Target, a thioredoxin from Fusicatenibacter: MVEKILDTEIEEKVLKADHPVILDFWNQGCGPCQALGPVLEELSEEEKDIKFYSIRIDEGKEAVKRFRVMAAPTLLFIKGGTVKKKTIGFRSKESIAAVIEEQLRA

Starting binder, an antibody Fv: VH: EVQLQQSGAELVRPGASVKLSCTASGFTITDYYIHWVKQRPEQGLEWIGRIDPRLDDTRYAPKFQDKATITADTSSNTAYLQLSSLTSEDTAVYYCTRDTDKIMLGMGYWGQGTTLTVSS VL: DIQMTQTTSSLSASLGDRVTISCRASQDIDGNVNWYQQKPDGTVKLLIYYASYLQSGVPSRFSGSGSGTDYSLTISNLEQEDIATYFCQQYDGDSSTFGGGTKLEIK

Structure prediction before any mutation:
């Protein structure tokens, strides 16, 4: 399940997490974002050791600034409080799974 | 109104260097990627690279890694493209561009282009 | 390094025609394809982003489609103002490659 979070939750839920995190930056009126949502929900059911969060760009201005989010959708792949990879635009389930394997697996 | 105003035409000798400028108005360059694109006469568009002006972080196409240097001066809201060791292959129009607003990836704003002529 | 190939370099069509311009990527790019129009005076305009989404202010006679490695731009009901060169582009925020362009002339 992809959980919606706020700017105020980034430090505790994302940066201090002891598990890998995928953070989805999205906006309303964004077709590629709507296409990406179901892909992330499916992956979140399969990747039980990874926490999936979403944050809406127009409601998460501090996170947008902190992570230099330049376009929607943006996925951040985070482990140990460090951004390991950033992708912009729609990505297939297979593409995201490959990034998970390469960047987030111990 | 978003605008990218590029410097005027340049005529330079082979072996020299040149620095082209791109001044933004209607937005602050630290909020967006700024790209440079080359177009030789009768040829297609070639992406040179881009800068994130806030972080001074650049990316280059492999072909331009040793040819081009992209910089920005945030106080003047201006991006620059420096080209070194000029040859006739560098004769082209050079465009600066900005990505659209933060809901898509695409170069939605283009400068008018700067013509560079490298003549022996 | 991703290559974008437009095998048709020039194309001639009549007003009112339907025209399709093709673009092939050297690998699967997940629909991260944009289309640009360059008018004869050099002016460049973004038409389509993310394979199929129409940029604001672009006439609805322009459409994009495709997936994987194969993408296309379609212009229906061709108008005089559509005389231009059309470029596809792969762009992921960190790198970009343009296709070679397809020059469209109206008979």
């Amino acid at each position: 399940m992809v959980e919606k979070i706020l700017d105020t939750e980034i430090e505790e839920k994302v940066l201090k997490a002891d598990h890998p995190v995928i953070l989805d930056f999205w906006n309303q009126g964004c077709g590629p974002c709507q296409a990406l949502g179901p892909v992330l929900e499916e992956l979140s059911e399969e990747e039980k050791d990874i926490k999936f969060y979403s944050i809406r760009i127009d409601e998460g201005k501090e996170a947008v600034k902190r992570f230099r989010v330049m376009a929607a959708p943006t996925l951040l792949f985070i482990k140990g409080g460090t951004v390991k990879k950033k992708t912009i635009g729609f990505r297939s389930k297979e593409s995201i799974a490959a990034v998970i394997e390469e960047q987030l697996r111990a | 109104e978003v605008q990218l105003q590029q410097s005027g035409a340049e005529l330079v000798r082979p072996g020299a260097s040149v620095k082209l400028s791109c001044t933004a108005s209607g937005f602050t360059i630290t909020d967006y990627y700024i790209h440079w694109v080359k177009q030789r006469p009768e040829q297609g568009l070639e992406w040179i690279g881009r800068i994130d002006p806030r972080l001074d972080d650049t990316r280059y196409a492999p072909k331009f890694q040793d040819k081009a240097t992209i910089t920005a001066d945030t106080s003047s809201n201006t991006a620059y493209l420096q080209l070194s060791s000029l040859t006739s292959e560098d004769t082209a129009v050079y465009y600066c561009t900005r990505d659209t607003d933060k809901i898509m990836l695409g170069m939605g704003y283009w400068g008018q282009g700067t013509t560079l002529t490298v003549s022996s | 390094d991703i290559q974008m190939t437009q095998t048709t370099s020039s194309l001639s069509a009549s007003l009112g025609d339907r025209v399709t311009i093709s673009c092939r990527a050297s690998q699967d790019i997940d629909g991260n394809v944009n289309w640009y129009q360059q008018k004869p005076d050099g002016t460049v305009k973004l038409l389509i982003y993310y394979a199929s989404y129409l940029q604001s202010g672009v006439p609805s006679r322009f459409s994009g489609s495709g997936s994987g490695t194969d993408y296309s731009l379609t212009i229906s009901n061709l108008e005089q103002e559509d005389i231009a060169t059309y470029f596809c582009q792969q762009y992921d925020g960190d790198s970009s490659t343009f296709g070679g362009g397809t020059k469209l002339e109206i008979k």

Binder residues are marked HC (heavy chain) or LC (light chain), and unmarked residues belong to the target. Numbering runs sequentially along each chain and follows no antibody scheme.

The site consists mostly of target loops. The heavy chain meets N27, I88 and the stretch from R68 to A72, while the light chain covers G31, P32 and F90 to S92. All structures and outcomes here are computed, and none is confirmed by experiment. Each variant is made from the best design so far and compared with it.

## Variant 1: HC M104H

HC M104, in CDR-H3, lightly brushes A71 and A72. Would you expect HC M104H to loosen the binder's hold?

Prediction: Yes, it loosens greatly. The variant cannot be placed reliably on the target. Histidine is stiffer and more polar than methionine and may fit poorly in these surroundings, though such light contacts do not explain so large a loss.

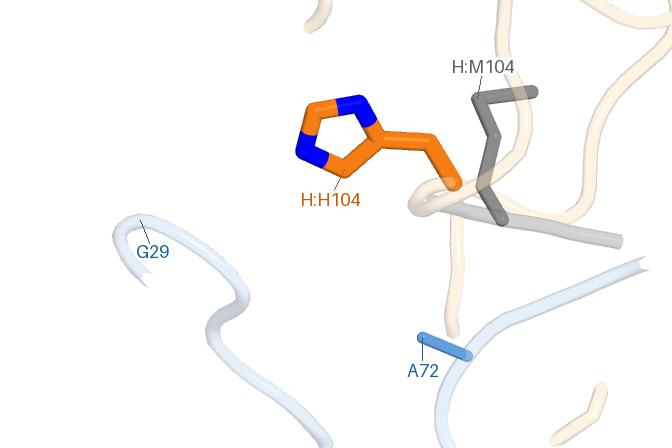
HC M104H near G29 and A72, with the old side chain gray, the new one orange and target residues blue. Only one of the repeated predictions is pictured each time, with dashes for its possible hydrogen bonds; some don't hold up in repeat predictions, and the text doesn't count them.

## Variant 2: HC K102P/I103E

In CDR-H3, HC K102 rests against M70 and shares a backbone hydrogen bond with A72, while HC I103 contacts N27. Is binding preserved, improved or reduced following HC K102P/I103E?

Prediction: Sharply reduced, with no dependable binding geometry. Proline may distort the hydrogen-bonded backbone, and glutamate may be costly to shield from water, but their effects cannot be separated.

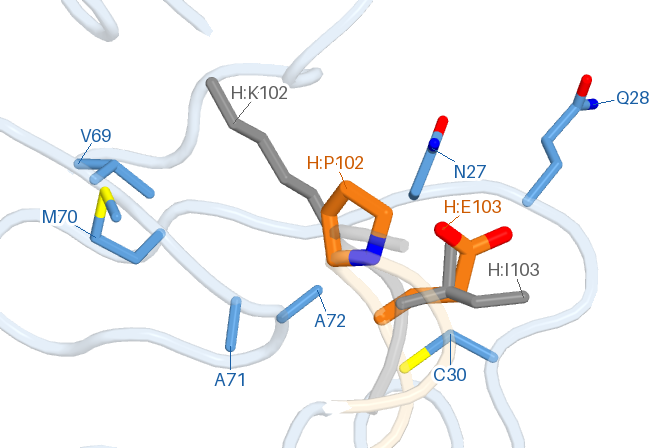
HC K102P/I103E with nearby target residues, including N27, M70 and A72.

## Variant 3: HC T100N

HC T100, in CDR-H3, has no lasting contact with the target. How does HC T100N alter the interaction?

Prediction: The interaction is greatly diminished, and the binder's position becomes uncertain. No lost contact accounts for this, though threonine may help shape this version of the loop.

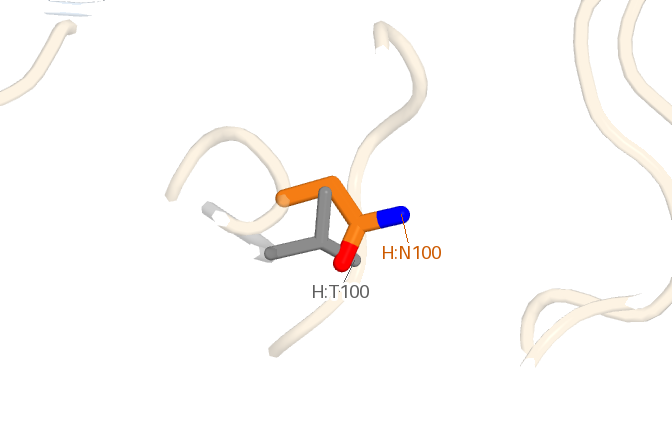
HC T100N, with no target residue close enough to draw.

## Variant 4: HC D52G/L105Y

HC D52, in CDR-H2, forms a salt bridge with R68, and HC L105, in CDR-H3, lies against A71 and I88. Should you worry that HC D52G/L105Y might wreck binding?

Prediction: Yes, binding is expected to be far worse, and no convincing complex emerges. Glycine cannot make the salt bridge, and tyrosine may be too bulky for the leucine's space. Either could be responsible.

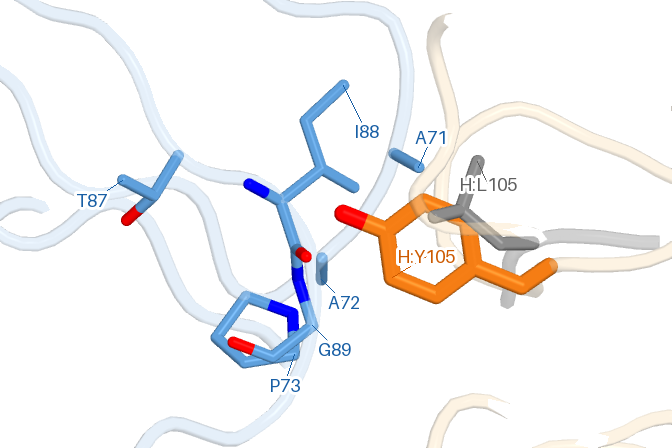
HC L105Y, laid onto the earlier design's pose, near A71, A72, I88 and G89.

## Variant 5: HC Y32E

HC Y32, in CDR-H1, just grazes M70. Would one anticipate weaker binding from HC Y32E?

Prediction: Yes, much weaker binding is anticipated. With no trustworthy structure to inspect, one can only suggest that a charge suits the neighbourhood of nonpolar M70 poorly.

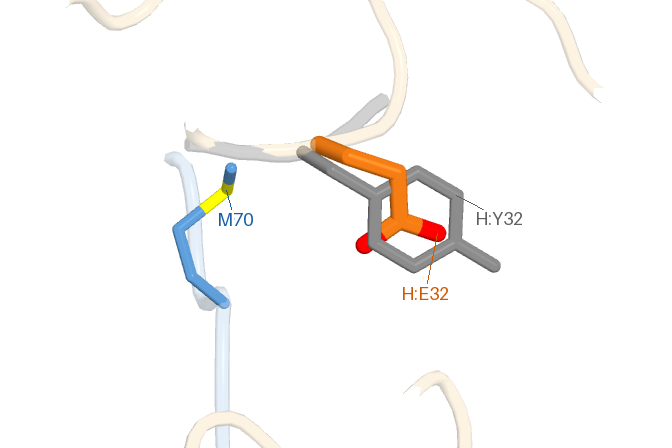
HC Y32E, laid onto the earlier design's pose, beside M70.

## Variant 6: HC I103P

HC I103 sits against N27. Would you expect HC I103P to loosen the hold on the target?

Prediction: Yes, it loosens severely, leaving no clear binding position. Proline restricts the backbone and removes its amide hydrogen, which this part of CDR-H3 probably tolerates badly. The starting design remains the best so far.

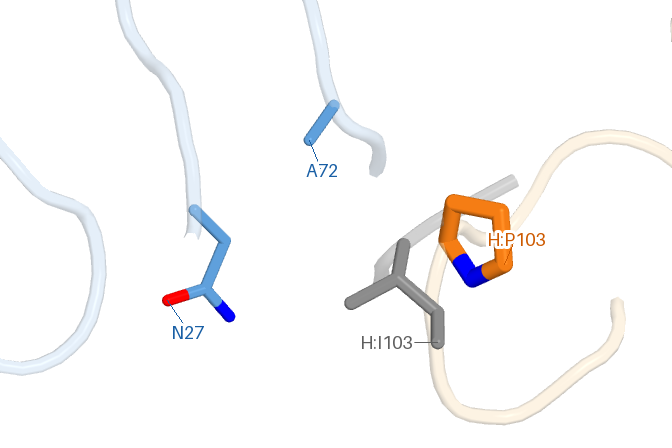
HC I103P near N27 and A72.

## Variant 7: HC R54L with LC D30E

HC R54, in CDR-H2, presses against R68, bringing like charges together. LC D30, in CDR-L1, contacts R91 and hydrogen-bonds to the S92 backbone. Is binding preserved, improved or reduced following HC R54L with LC D30E?

Prediction: Improved, and both mutations are carried forward. HC L54 still lies against R68. LC E30 keeps the aspartate's contacts, settles against S92 and adds hydrogen bonds to S92 and S95. Relief of charge repulsion and glutamate's longer reach are both plausible causes, but neither is tested alone.

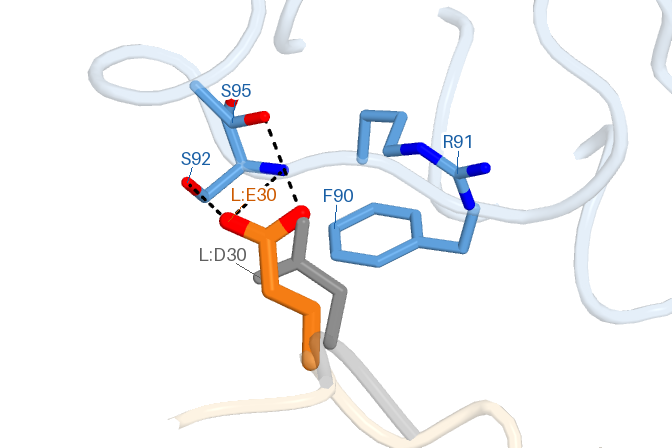
LC D30E with F90, R91, S92 and S95.

## Variant 8: HC L54P

HC L54 now leans on R68. How does HC L54P alter the interaction?

Prediction: It leaves the interaction essentially unaltered. Proline also contacts R68, suggesting that either uncharged side chain serves here. The best design so far keeps leucine.

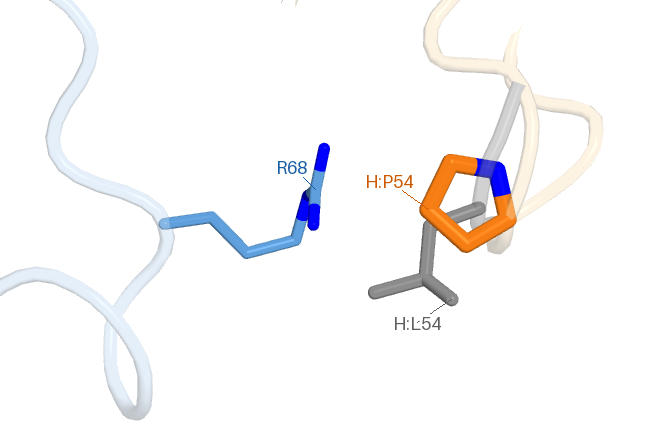
HC L54P beside R68, with the old binder laid onto the new pose.

## Variant 9: HC Y32S/D52I/L55W with LC E30G

HC Y32 grazes M70, HC D52 pairs with R68, and HC L55, also in CDR-H2, rests on that arginine. LC E30 engages R91, S92 and S95. Is there cause to worry about HC Y32S/D52I/L55W with LC E30G?

Prediction: Yes, binding is expected to worsen drastically, and the complex cannot be modelled with confidence. Removing the acidic partners of both R68 and the serines is a likely cause, although no single mutation can be blamed.

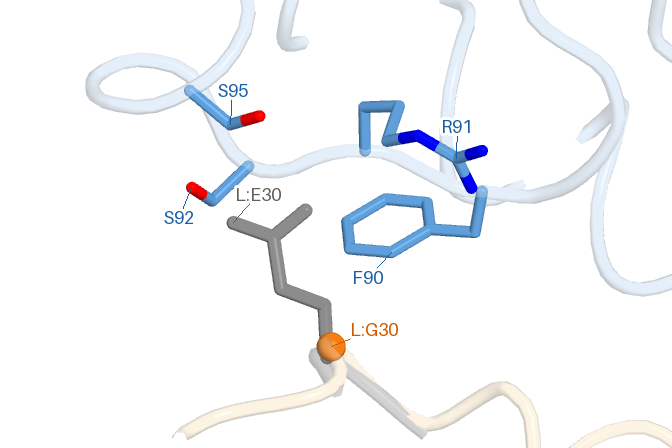
LC E30G, laid onto the earlier design's pose, with F90, R91, S92 and S95.

## Variant 10: LC Y49V

LC Y49, a framework residue, only skims P32. Would one anticipate LC Y49V to bind less well than the best design so far?

Prediction: No, better binding is anticipated, and the mutation is kept. Valine makes no steady target contact, but HC M104 now rests on P32. Meanwhile HC K102 loses its backbone bond to A72, and HC I103 eases off N27. The benefit may be indirect, arising from a shift in how CDR-H3 sits.

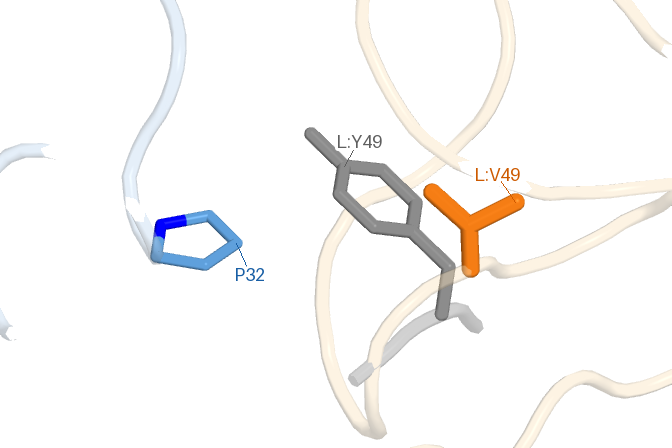
LC Y49V beside P32.

## Variant 11: LC N32L

LC N32, in CDR-L1, hydrogen-bonds to the F90 backbone. Would you expect LC N32L to loosen the binder's hold?

Prediction: Yes, it loosens, so asparagine stays. Leucine contacts I88, but its side chain cannot hydrogen-bond. LC E30 also loses its bonds and packing with S92 while gaining a salt bridge to R91. The new contacts apparently fail to replace the polar network.

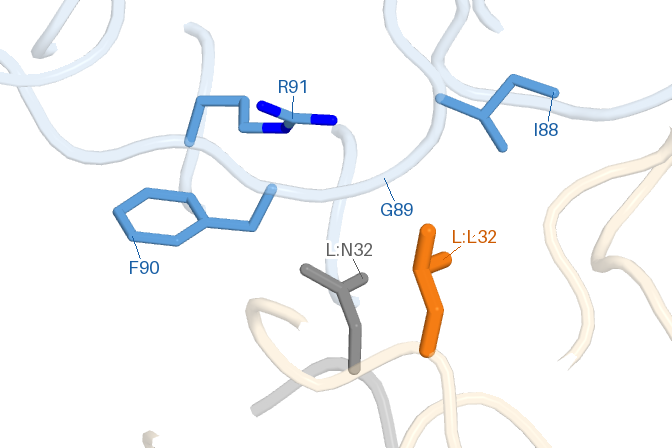
LC N32L with I88, G89, F90 and R91.

## Variant 12: HC L105P

HC L105 lies against A71 and I88. Is binding preserved, improved or reduced following HC L105P?

Prediction: Improved, and proline is carried forward. It touches A71, A72, I88 and G89 only lightly, while HC K102 gains contact with I57. Since its own contacts are slight, proline may help by holding CDR-H3 in a suitable shape.

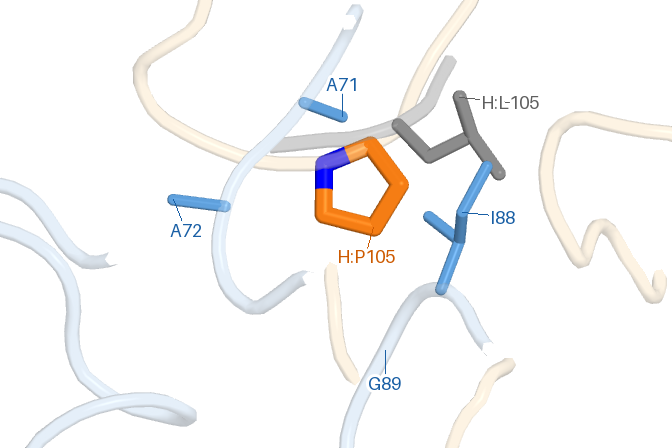
HC L105P with A71, A72, I88 and G89.

## Variant 13: LC V33L

LC V33, in CDR-L1, makes no persistent target contact. How does LC V33L alter the interaction?

Prediction: The interaction is about the same. Leucine does not engage the target either, so this conservative swap probably leaves the binding surface intact. Valine stays.

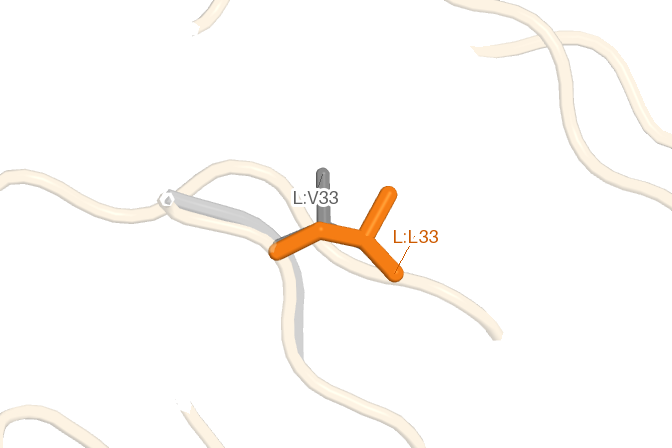
LC V33L, with no target residue near enough to show.

## Variant 14: HC Y32V/L55P/I103G with LC Y53E

HC Y32 grazes M70, HC L55 rests on R68, and HC I103 now skims G29, C30 and A72. LC Y53, in CDR-L2, covers G31 and P32. Should you fear that HC Y32V/L55P/I103G with LC Y53E will wreck binding?

Prediction: No, it seems to leave binding alone, and the mutations are not adopted. HC V32 still grazes M70, while HC P55 and LC E53 keep only faint contact with their partners. HC K102 loses a hydrogen bond to the V69 backbone. In return, HC G103 bonds backbone to backbone with A72, HC P105 settles onto A71 and I88, and LC Y50 reaches G31. Gains and losses may cancel.

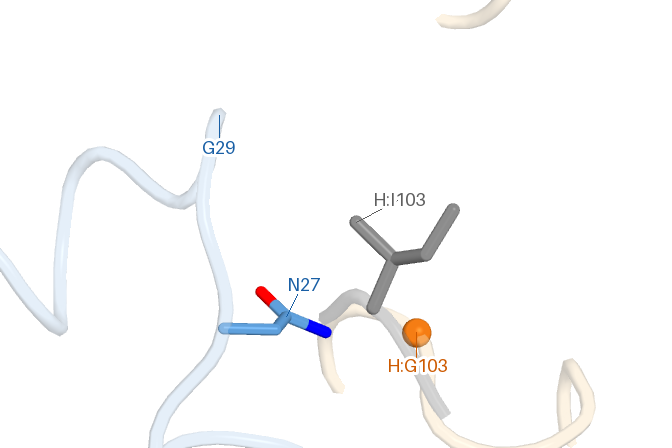
HC I103G near N27 and G29.

## Variant 15: HC I103T

HC I103 has only glancing contact with G29, C30 and A72. Would one anticipate weaker binding from HC I103T?

Prediction: No, one would anticipate better binding, and threonine is kept. Its backbone hydrogen-bonds to that of A72, and HC P105 closes onto A71 and I88, although packing is lost between HC K102 and I57 and between HC M104 and C30. The same backbone bond appears with glycine, so a side chain smaller than isoleucine may let the backbones approach.

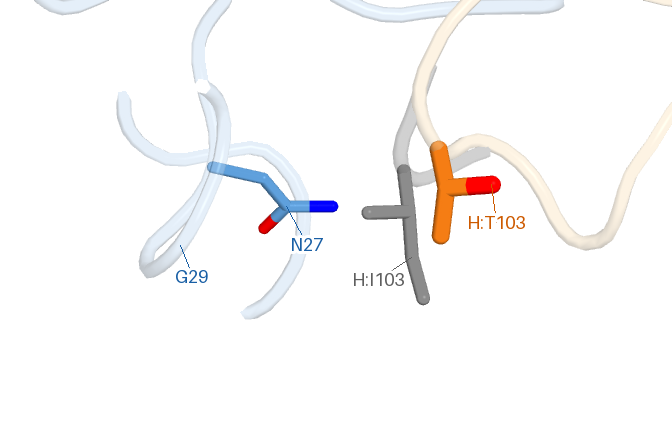
HC I103T near N27 and G29.

## Variant 16: HC T100N/M104H with LC V49Y/Y50G

HC T100 now brushes M70, and HC M104 rests on P32. LC V49 has no steady contact, while LC Y50, in CDR-L2, lies against P32 and F90. Would you expect HC T100N/M104H with LC V49Y/Y50G to loosen the hold?

Prediction: No, it tightens, and all four mutations are carried forward. The restored LC Y49 sits against P32, which LC G50 only skims. HC N100 brushes M70, and HC H104 grazes A72. The backbone bond from HC T103 to A72 is lost, as is the packing of HC K102 on V64 and HC P105 on A71.

Glycine may make room for the neighbouring tyrosine to take over at P32, but no mutation is isolated here. Each heavy chain mutation is predicted to be very harmful alone in the starting design, so their effects seem to depend on context.

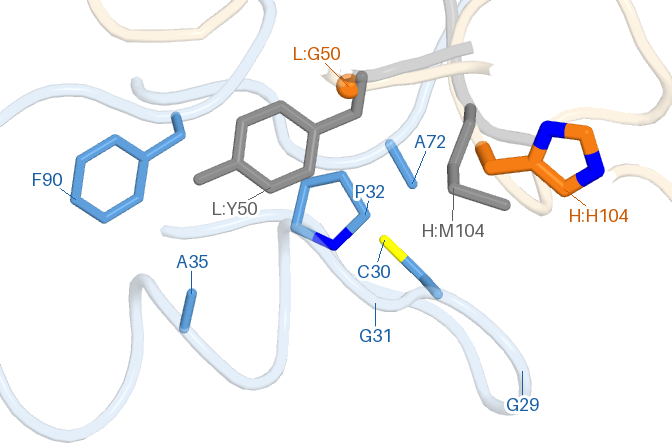
HC M104H and LC Y50G with nearby target residues, including P32, A72 and F90.

## Variant 17: LC G93R

LC G93, in CDR-L3, scarcely reaches I88. Is binding preserved, improved or reduced following LC G93R?

Prediction: Preserved. Arginine lies against K86, where repulsion between positive charges may offset the added contact. Glycine stays.

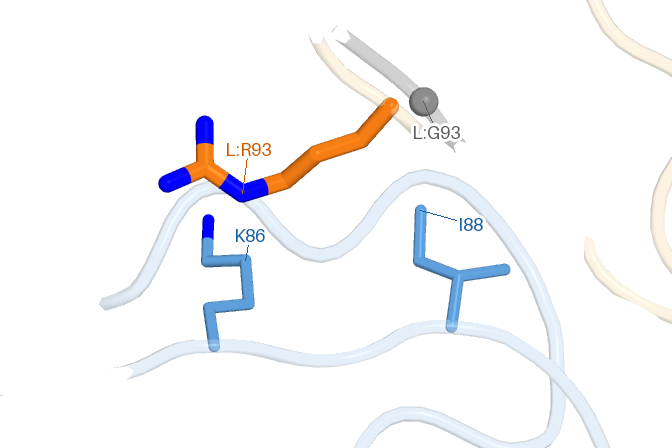
LC G93R with K86 and I88.

## Variant 18: HC D31E

HC D31, in CDR-H1, touches M70 only faintly. How does HC D31E alter the interaction?

Prediction: It makes little difference, and aspartate stays. Glutamate has the same charge and the same faint contact, so its extra length seems to find no partner.

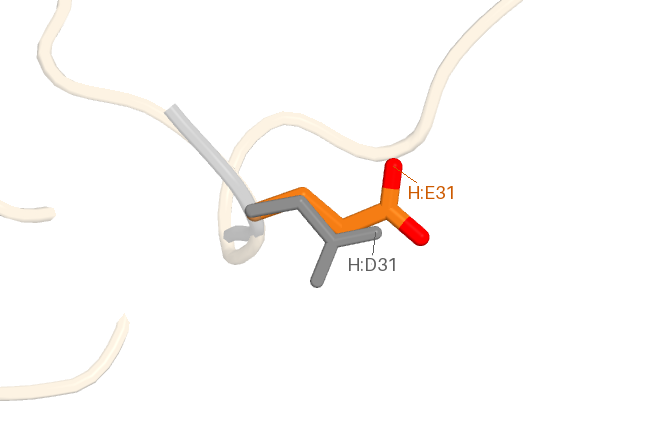
HC D31E, with no target residue within drawing range.

## The resulting design

Variant 16 is the best overall and is predicted to bind far better than the starting design, with a confidently modelled interface. It carries HC R54L/T100N/I103T/M104H/L105P and LC D30E/Y50G.

Its sequence: VH: EVQLQQSGAELVRPGASVKLSCTASGFTITDYYIHWVKQRPEQGLEWIGRIDPLLDDTRYAPKFQDKATITADTSSNTAYLQLSSLTSEDTAVYYCTRDNDKTHPGMGYWGQGTTLTVSS VL: DIQMTQTTSSLSASLGDRVTISCRASQDIEGNVNWYQQKPDGTVKLLIYGASYLQSGVPSRFSGSGSGTDYSLTISNLEQEDIATYFCQQYDGDSSTFGGGTKLEIK

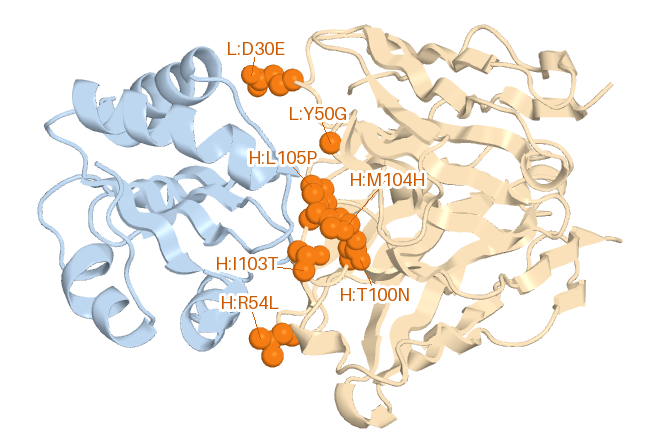
The whole final complex, with the target pale blue, the binder pale orange and side chains that differ from the start as orange spheres.

## What this target wants

Around R68, the predictions favor an acidic partner at HC 52 with uncharged packing at HC 54 and HC 55, supported by a backbone hydrogen bond from HC T30. HC Y33 and HC K102 cover M70, and the lysine also reaches N27, I57 and V69. Further along CDR-H3, threonine at HC 103 and proline at HC 105 are favored, probably for the loop shape they allow.

On the light chain, the predictions favor hydrogen-bonding side chains: LC E30 for S92 and S95, and LC N32 for the F90 backbone. Aromatic rings suit the G31 and P32 patch, supplied here by LC Y49 and LC Y53.

The predictions argue against proline at HC 103, glutamate at HC 32 and leucine at LC 32. Removing HC D52, HC K102 or LC E30 also looks risky, though that evidence comes only from combined mutations. Positive charge beside R68 or K86 shows no predicted benefit. HC T100N and HC M104H are disfavored alone in the starting design, yet are accommodated once their surroundings change.